The nanobody covered a largely helical surface near the C-terminus of DNA-directed RNA polymerase subunit Rpo11, where leucines and phenylalanines lie beside charged side chains. All structures and binding effects described here were computed, not measured.

Target sequence: MKVEILEYNGPEIKIKVDENHTLCNLLVDEIRRDKAVVVSTYKREHPLKNEFIILIKTRAKDTKKVLKEGIERTIERLNEFLKAFESS

Starting nanobody: QVQLVESGGGLVQAGGTLKLSCAASGSSASILLGAWYRQAPGKQRELVASILSPVVIRYADSVKGRFTISKDNAENTLYLRMNSLKPEDTAVYYCKALALYYDGAYNYWGQGTQVTVSS

Structure prediction before any mutation:
């Protein structure tokens, strides 16, 4: 997973990621659970590429912190899913 | 129907390297999750490694640092690269995949490939 910061000013960040639609959806949903977040969305950059733009806006909370915590929680949930596959 | 076919097993000296492949046949299938298991004679089948994505990977403690699992989505193939092989790694290796087919996602197992590590 590559993450490129396109724009950042504290309560707003725009990033580009080279992941898939499912992972991006899970990540933006996890970020949206932080009550400080007012916008957490993504869109595909190019229809034939796994390149997505994620936009996060908060009321004041640092979006780099929000993103880091959201990624950590998302990876934890995916590891739980993989563990369930292992025993299925 | 999807079939998983393992290849790359064989006889190798201790300290050697092997690369196992697990190809999904049945042209519309897509591997979503993959795993390798092994079963030594007289032992229960055990998990070796599993993968969802390049950043969501799990290994058994006995193989960490020596084995690498990977998935090629374009080739619809699961791999296990085994370095620094030991006699204790001797087993039949099985692949397992959760693969997306026309009407849903299903678990599939391969038939197994023998790996024998001589001392």
């Amino acid at each position: 997973m590559k993450v490129e910061i396109l724009e950042y000013n504290g309560p707003e960040i725009k990033i580009k990621v080279d992941e898939n639609h499912t992972l991006c959806n899970l990540l933006v949903d996890e970020i949206r659970r932080d009550k400080a977040v007012v916008v957490s969305t993504y869109k595909r950059e190019h229809p034939l590429k796994n390149e997505f733009i994620i936009l996060i806006k908060t009321r004041a909370k640092d979006t780099k912190k929000v993103l880091k915590e959201g990624i950590e929680r998302t990876i934890e949930r995916l590891n739980e899913f993989l563990k369930a596959f292992e025993s299925s | 129907q999807v079939q998983l076919v393992e290849s790359g097993g064989g006889l190798v000296q201790a300290g050697g390297t092997l690369k196992l492949s697990c190809a999904a046949s049945g042209s519309s299938a897509s591997i979503l999750l993959g795993a390798w298991y092994r079963q030594a004679p007289g032992k229960q089948r055990e998990l070796v490694a599993s993968i969802l994505s390049p950043v969501v990977i799990r290994y058994a403690d006995s193989v960490k640092g020596r084995f690498t699992i990977s998935k090629d989505n374009a080739e619809n193939t699961l791999y296990l690269r085994m370095n620094s092989l030991k006699p204790e790694d001797t087993a039949v290796y099985y692949c397992k995949a959760l693969a997306l087919y026309y009407d849903g996602a299903y678990n599939y197992w391969g038939q197994g490939t023998q790996v024998t590590v001589s001392s």

Numbering runs sequentially along each chain, with no antibody scheme. At the start, binder L33, A35 and L98 gathered around target F85, while binder L52 and V56 covered target L78 and L82. Binder Y37, S50 and R58 made polar contacts with target E86. Each mutant was built on, and compared with, the best design so far, called the working design.

## Mutant 1: S50→Y

S50→Y in CDR2 was predicted to bind far worse. The serine had rested against target L82 and hydrogen-bonded to target E86. With tyrosine, the complex could not be modelled reliably, perhaps because the ring needed more room than was available.

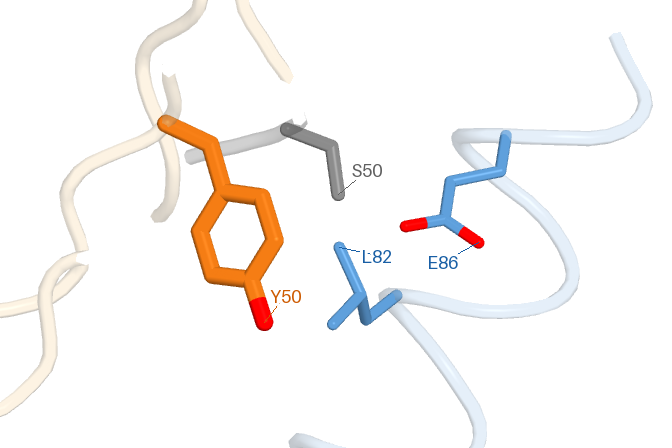
S50→Y beside target L82 and E86, with the old side chain gray, the new one orange and target residues blue. The close-ups each come from a single predicted structure, whose polar contacts are dashed; the description keeps to bonds found in a majority of the models.

## Mutant 2: L33→V/S50→G

L33→V/S50→G, in CDR1 and CDR2, ranked about level and was not kept. Valine still touched target F85 but no longer reached F81, and glycine gave up the hydrogen bond to target E86. That bond therefore looked dispensable, at least in this pairing.

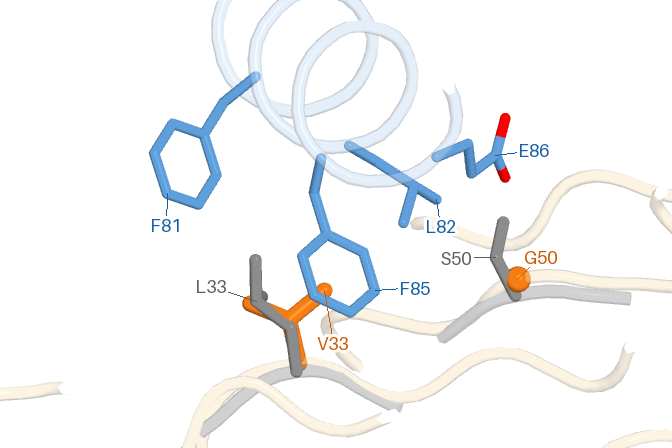
L33→V/S50→G with target F81, L82, F85 and E86.

## Mutant 3: L33→R/V56→G

With L33→R/V56→G, predicted affinity decreased sharply. Binder L33 had contacted target F81 and F85, and V56 in CDR2 had covered target L78, N79 and L82. No dependable binding geometry emerged. Placing a charge among aromatic rings and stripping away hydrophobic cover could each have contributed.

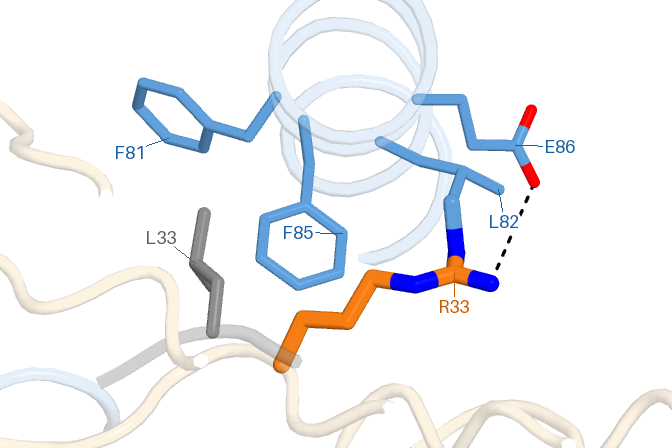
L33→R with target F81, L82, F85 and E86.

## Mutant 4: V55→D/K96→H

V55→D/K96→H came out behind in the prediction, and its placement was uncertain. V55 in CDR2 had made no lasting contact, whereas K96 in CDR3 had hydrogen-bonded to the backbone of target F85 and S88. Histidine may have been too short to take over, though the aspartate could also have hurt.

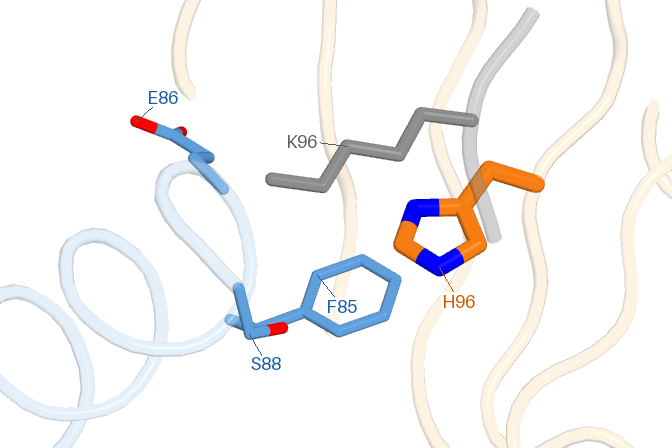
K96→H with target F85, E86 and S88.

## Mutant 5: V55→L

V55→L left predicted affinity essentially unchanged and was set aside. The longer side chain reached target M1, which valine had not, but this contact at the chain's end apparently added little.

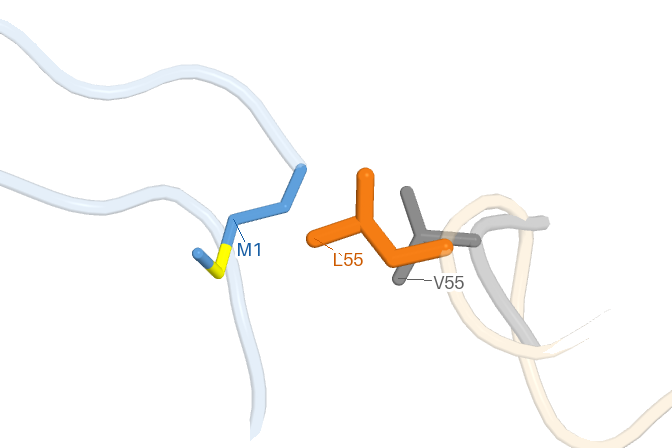
V55→L beside target M1.

## Mutant 6: L32→I/L33→M

L32→I/L33→M, both in CDR1, ranked higher and became the working design. Position 32 had no persistent contact before or after. At 33, leucine had touched target F81 and F85, while methionine lay against L82 and F85. Its flexible, unbranched chain may have fitted this hydrophobic surface better, although the two mutations were not separated.

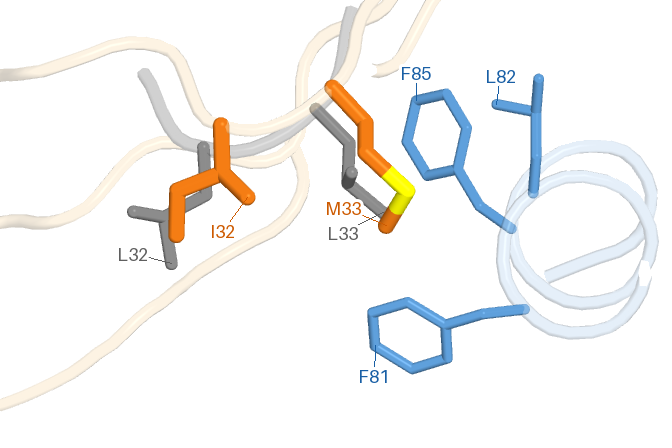
L32→I/L33→M with target F81, L82 and F85.

## Mutant 7: A29→V

The predicted effect of A29→V in CDR1 was neutral, so alanine stayed. Neither side chain engaged the target consistently, leaving the extra methyl groups little to do.

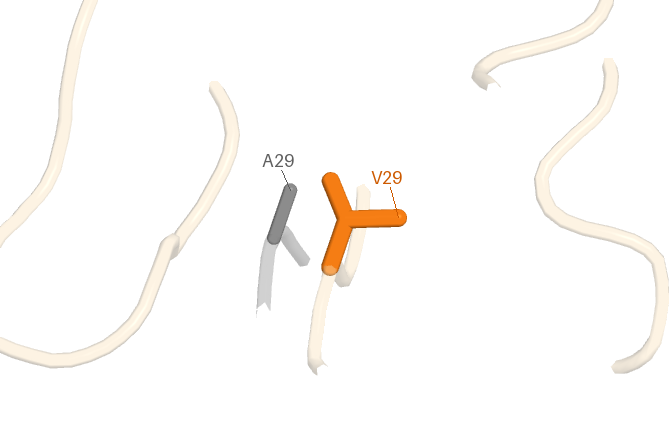
A29→V, with no target residue close enough to draw.

## Mutant 8: L52→A/L100→E

L52→A/L100→E was predicted to bind better, and both mutations were carried forward. In CDR3, L100 had made no regular contact. Glutamate settled against target N20 and H21, hydrogen-bonding to the backbone of H21 and T22 and to the T22 side chain. A carboxylate is well suited to the exposed backbone NH groups at the start of a helix.

In CDR2, alanine only grazed target L78, which leucine had covered. Elsewhere, binder S30 gained a hydrogen bond to target N50, I32 met target T22, and V55 met target I75. The smaller residue at 52 may have let the nanobody shift, so the gain cannot be assigned to glutamate alone.

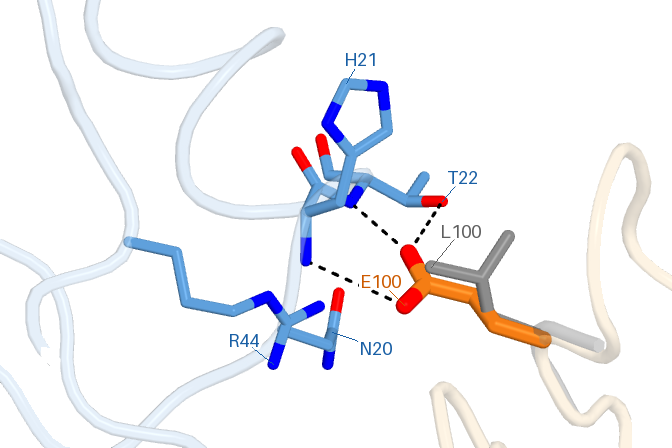
L100→E with target N20, H21, T22 and R44, the old binder laid onto the new pose.

## Mutant 9: S30→G/M33→L

For S30→G/M33→L in CDR1, the predicted effect was negative. Glycine could not keep serine's hydrogen bond to target N50, and binder E100 stopped resting against target H21. Leucine touched target F81, L82 and F85, just as methionine did by this stage. The missing hydroxyl was the more visible loss, but a poorer leucine fit remained possible.

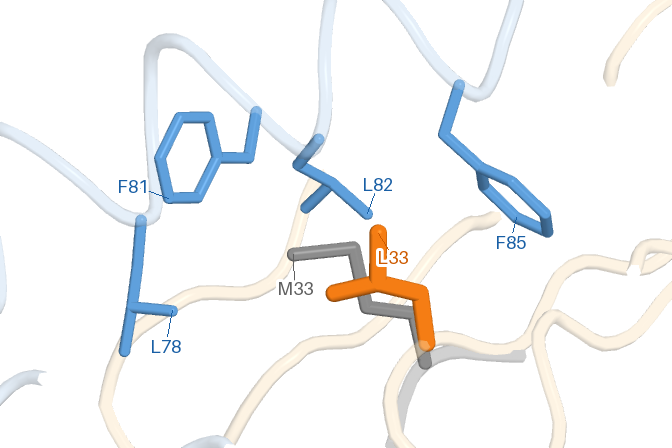
M33→L with target L78, F81, L82 and F85.

## Mutant 10: S50→H/E100→D

S50→H/E100→D ranked far lower, and the complex could not be placed with confidence. Histidine put another ring where serine had met target L82 and E86. Aspartate kept the charge at 100 but may have fallen short of target H21 and T22.

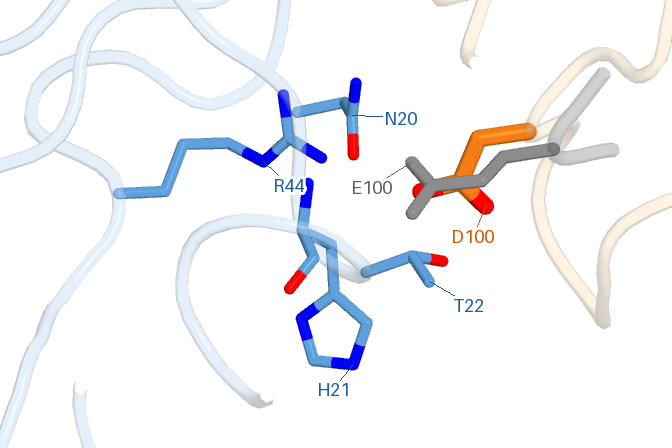
E100→D with target N20, H21, T22 and R44.

## Mutant 11: S30→Y/S50→D

Predicted affinity decreased with S30→Y/S50→D. Tyrosine leaned on target N50 without serine's hydrogen bond. Aspartate replaced a hydrogen bond to target E86 with a nearby negative charge, which probably repelled it, and binder R58 lost its close fit against that glutamate.

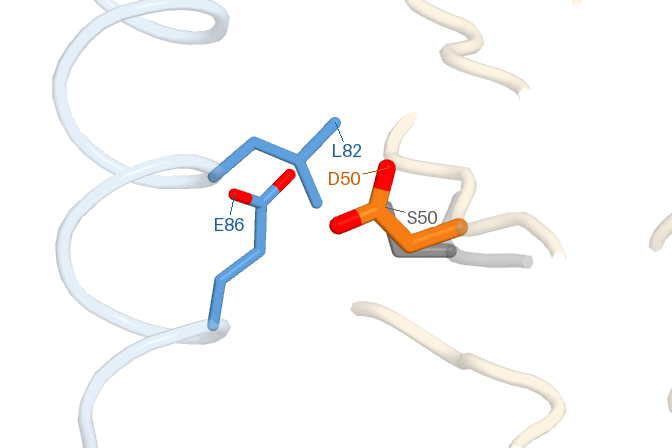
S50→D beside target L82 and E86.

## Mutant 12: A35→F/R58→Q

A35→F/R58→Q, in CDR1 and CDR2, came out far behind in the prediction. Phenylalanine extended alanine's contact with target F85 to L82 and E86, but binder K96 no longer lay against F85, suggesting crowding. Glutamine only brushed the helix and could not reproduce arginine's salt bridge to target E86. Escaping the like charge of target K83 evidently did not make up for these losses.

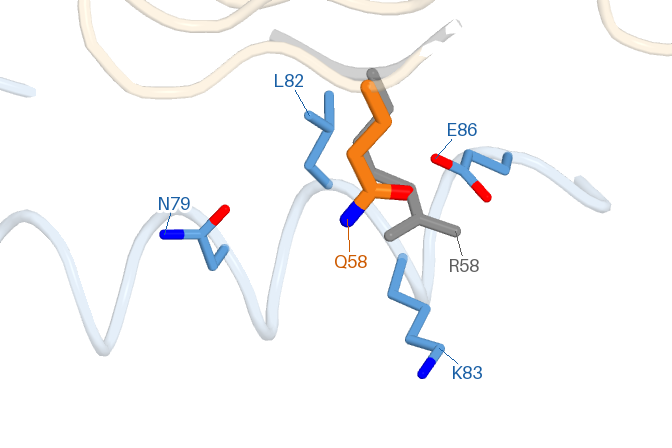
R58→Q with target N79, L82, K83 and E86.

## Mutant 13: S50→P/V56→G

The CDR2 mutant S50→P/V56→G was predicted to bind worse. Proline stayed against target L82 and E86 but offered no hydrogen bond. Glycine gave up most of valine's contact with target I75, L78, N79 and L82, and binder R58 also loosened. A new hydrogen bond from binder S53 to target E19 apparently did not compensate.

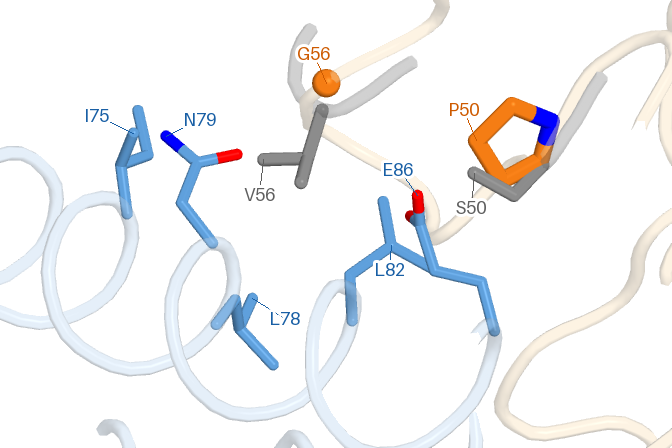
S50→P/V56→G with target I75, L78, N79, L82 and E86.

## Mutant 14: S30→D/V56→T

S30→D/V56→T had a strongly negative predicted effect. Aspartate kept the hydrogen bond to target N50 and added a salt bridge to target R44, yet binder E100 lost its backbone bonds to target H21 and T22. Threonine, similar to valine in shape but more polar, dropped target I75 and L82. The new charge pair seemed to be outweighed by disruption of existing contacts.

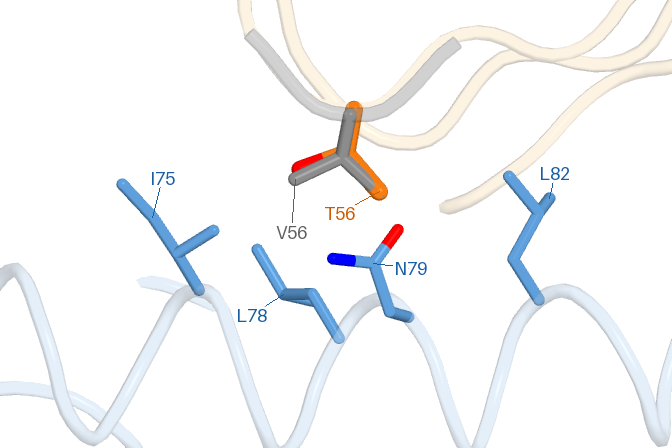
V56→T with target I75, L78, N79 and L82.

## Mutant 15: P54→F/E100→G

P54→F/E100→G ranked lower. In CDR2, phenylalanine touched target M1, as proline had. Glycine gave up glutamate's hold on target N20, H21 and T22, and the bond from binder S30 to target N50 also disappeared. Losing the carboxylate was the likelier cause.

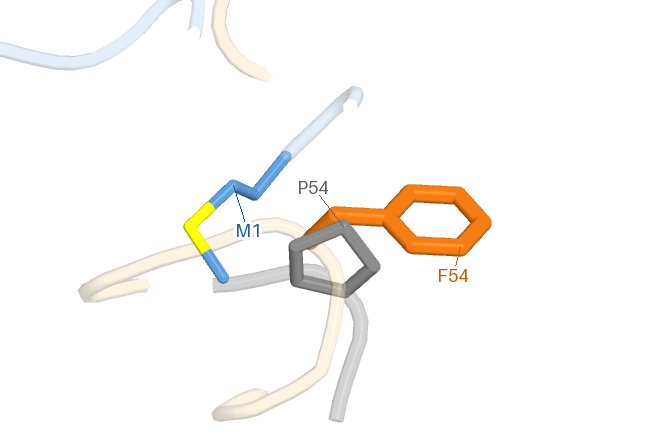
P54→F beside target M1.

## Mutant 16: G34→N/S50→V

G34→N/S50→V was predicted to bind much worse, with no trustworthy model of the complex. G34 in CDR1 had only skimmed target F85, and S50 had sat against target L82 and E86. Both mutations added bulk near the helix, where space was probably limited.

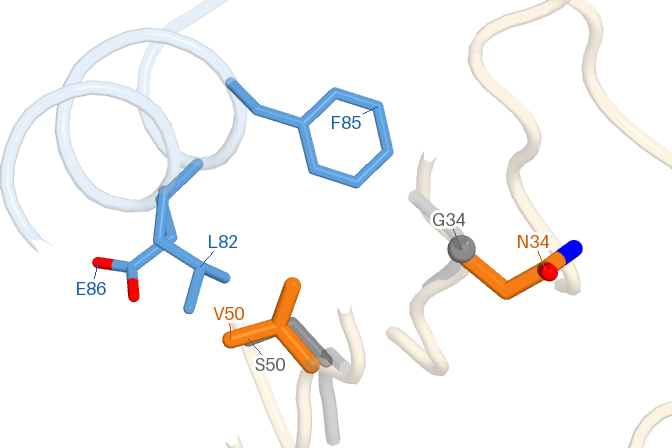
G34→N/S50→V with target L82, F85 and E86.

## Mutant 17: S50→N/V56→A

Predicted affinity decreased steeply with S50→N/V56→A. Asparagine still hydrogen-bonded to target E86, so preserving that bond was not enough. Alanine retained only target L78 from valine's broad contact. Lost hydrophobic cover, extra bulk at 50, or both could explain the result.

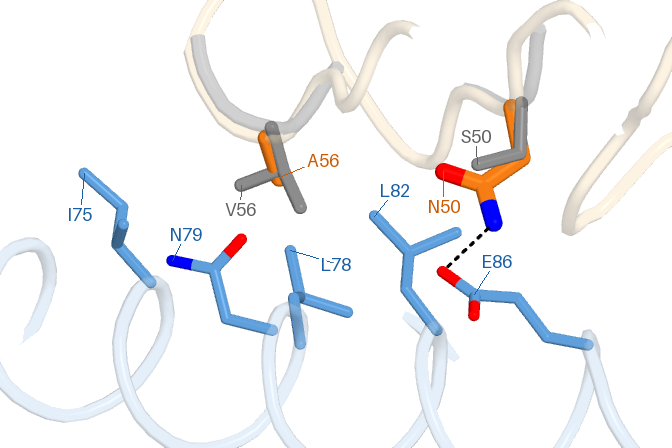
S50→N/V56→A with target I75, L78, N79, L82 and E86.

## Mutant 18: I32→H/E100→R

I32→H/E100→R came out behind in the prediction. Both old residues had touched target N20 and T22, and neither replacement stayed in contact. Arginine cannot accept hydrogen bonds from backbone NH groups as glutamate does. Binder framework residues K71 and N73 also let go of target E19 and D18, respectively, suggesting that this whole edge had loosened.

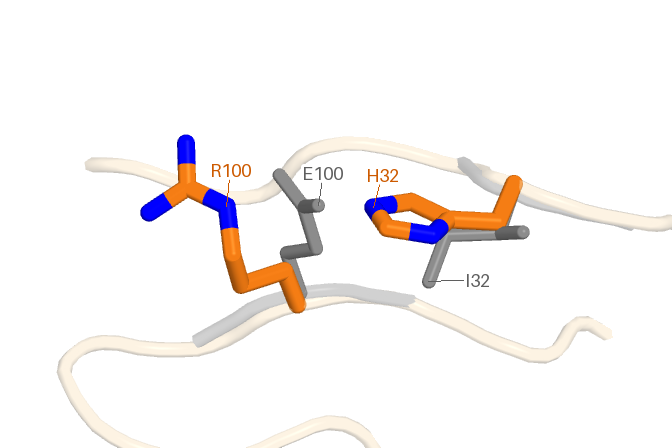
I32→H/E100→R, with the old binder laid onto the new pose and no target residue close enough to draw.

## Mutant 19: V55→P

V55→P was predicted to bind better and became the working design. Proline kept valine's contact with target I75, while nearby binder S53 gained hydrogen bonds to target E19 and the backbone of M1. Following P54, a second proline may have stiffened CDR2 in a shape that presented S53 well.

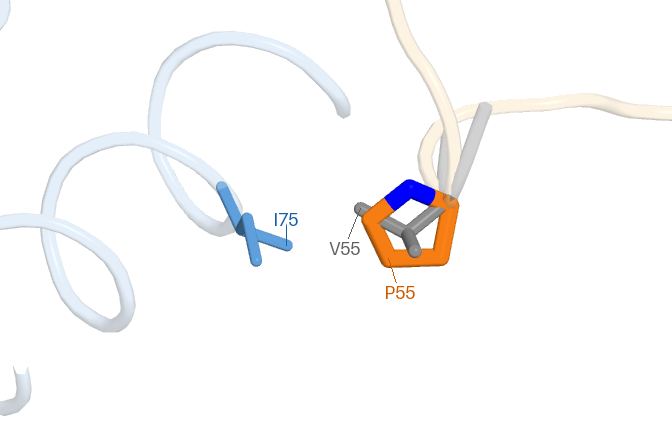
V55→P beside target I75.

## What this target wants

The best design overall carried L32→I/L33→M/L52→A/L100→E/V55→P. It ranked far higher than the starting nanobody in the prediction, with a confidently modelled interface.

Final nanobody: QVQLVESGGGLVQAGGTLKLSCAASGSSASIIMGAWYRQAPGKQRELVASIASPPVIRYADSVKGRFTISKDNAENTLYLRMNSLKPEDTAVYYCKALAEYYDGAYNYWGQGTQVTVSS

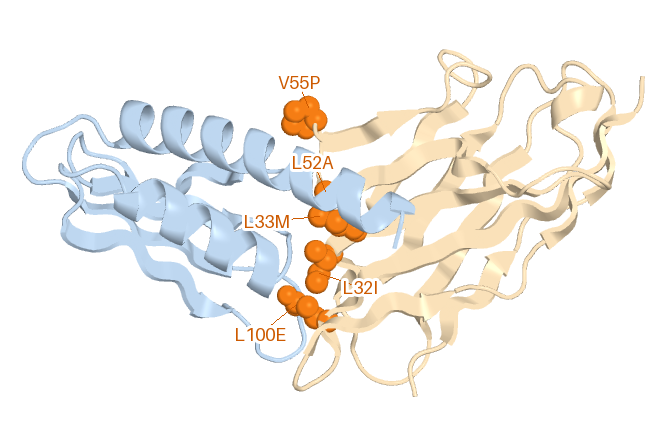
The whole final complex, with the target pale blue, the binder pale orange and side chains that differ from the start as orange spheres.

The predictions favored hydrophobic cover along the target's C-terminal helix: binder M33 against F81, L82 and F85, binder L98 against F85, and binder V56 across I75, L78, N79 and L82. At the helix's end, they favored keeping binder R58 paired with target E86 and binder K96 bonded to target F85 and S88. Position 50 appeared to need a very small residue, with serine retained and glycine tolerated in one pairing.

Beyond that helix, the predictions favored glutamate at binder 100 for target H21 and T22, isoleucine at 32 against target T22, and serine at 30 for target N50. In CDR2, they favored alanine at 52 and proline at 55, with S53 reaching target M1 and E19.

The predictions argued against bulk or negative charge at binder 50, a smaller or more polar residue at 56, and shortening, removing or reversing the acidic side chain at 100. Most of this evidence came from paired mutations, so individual preferences remain inferences. The clearest single-mutation results were the predicted penalty for tyrosine at 50 and the predicted benefit of proline at 55.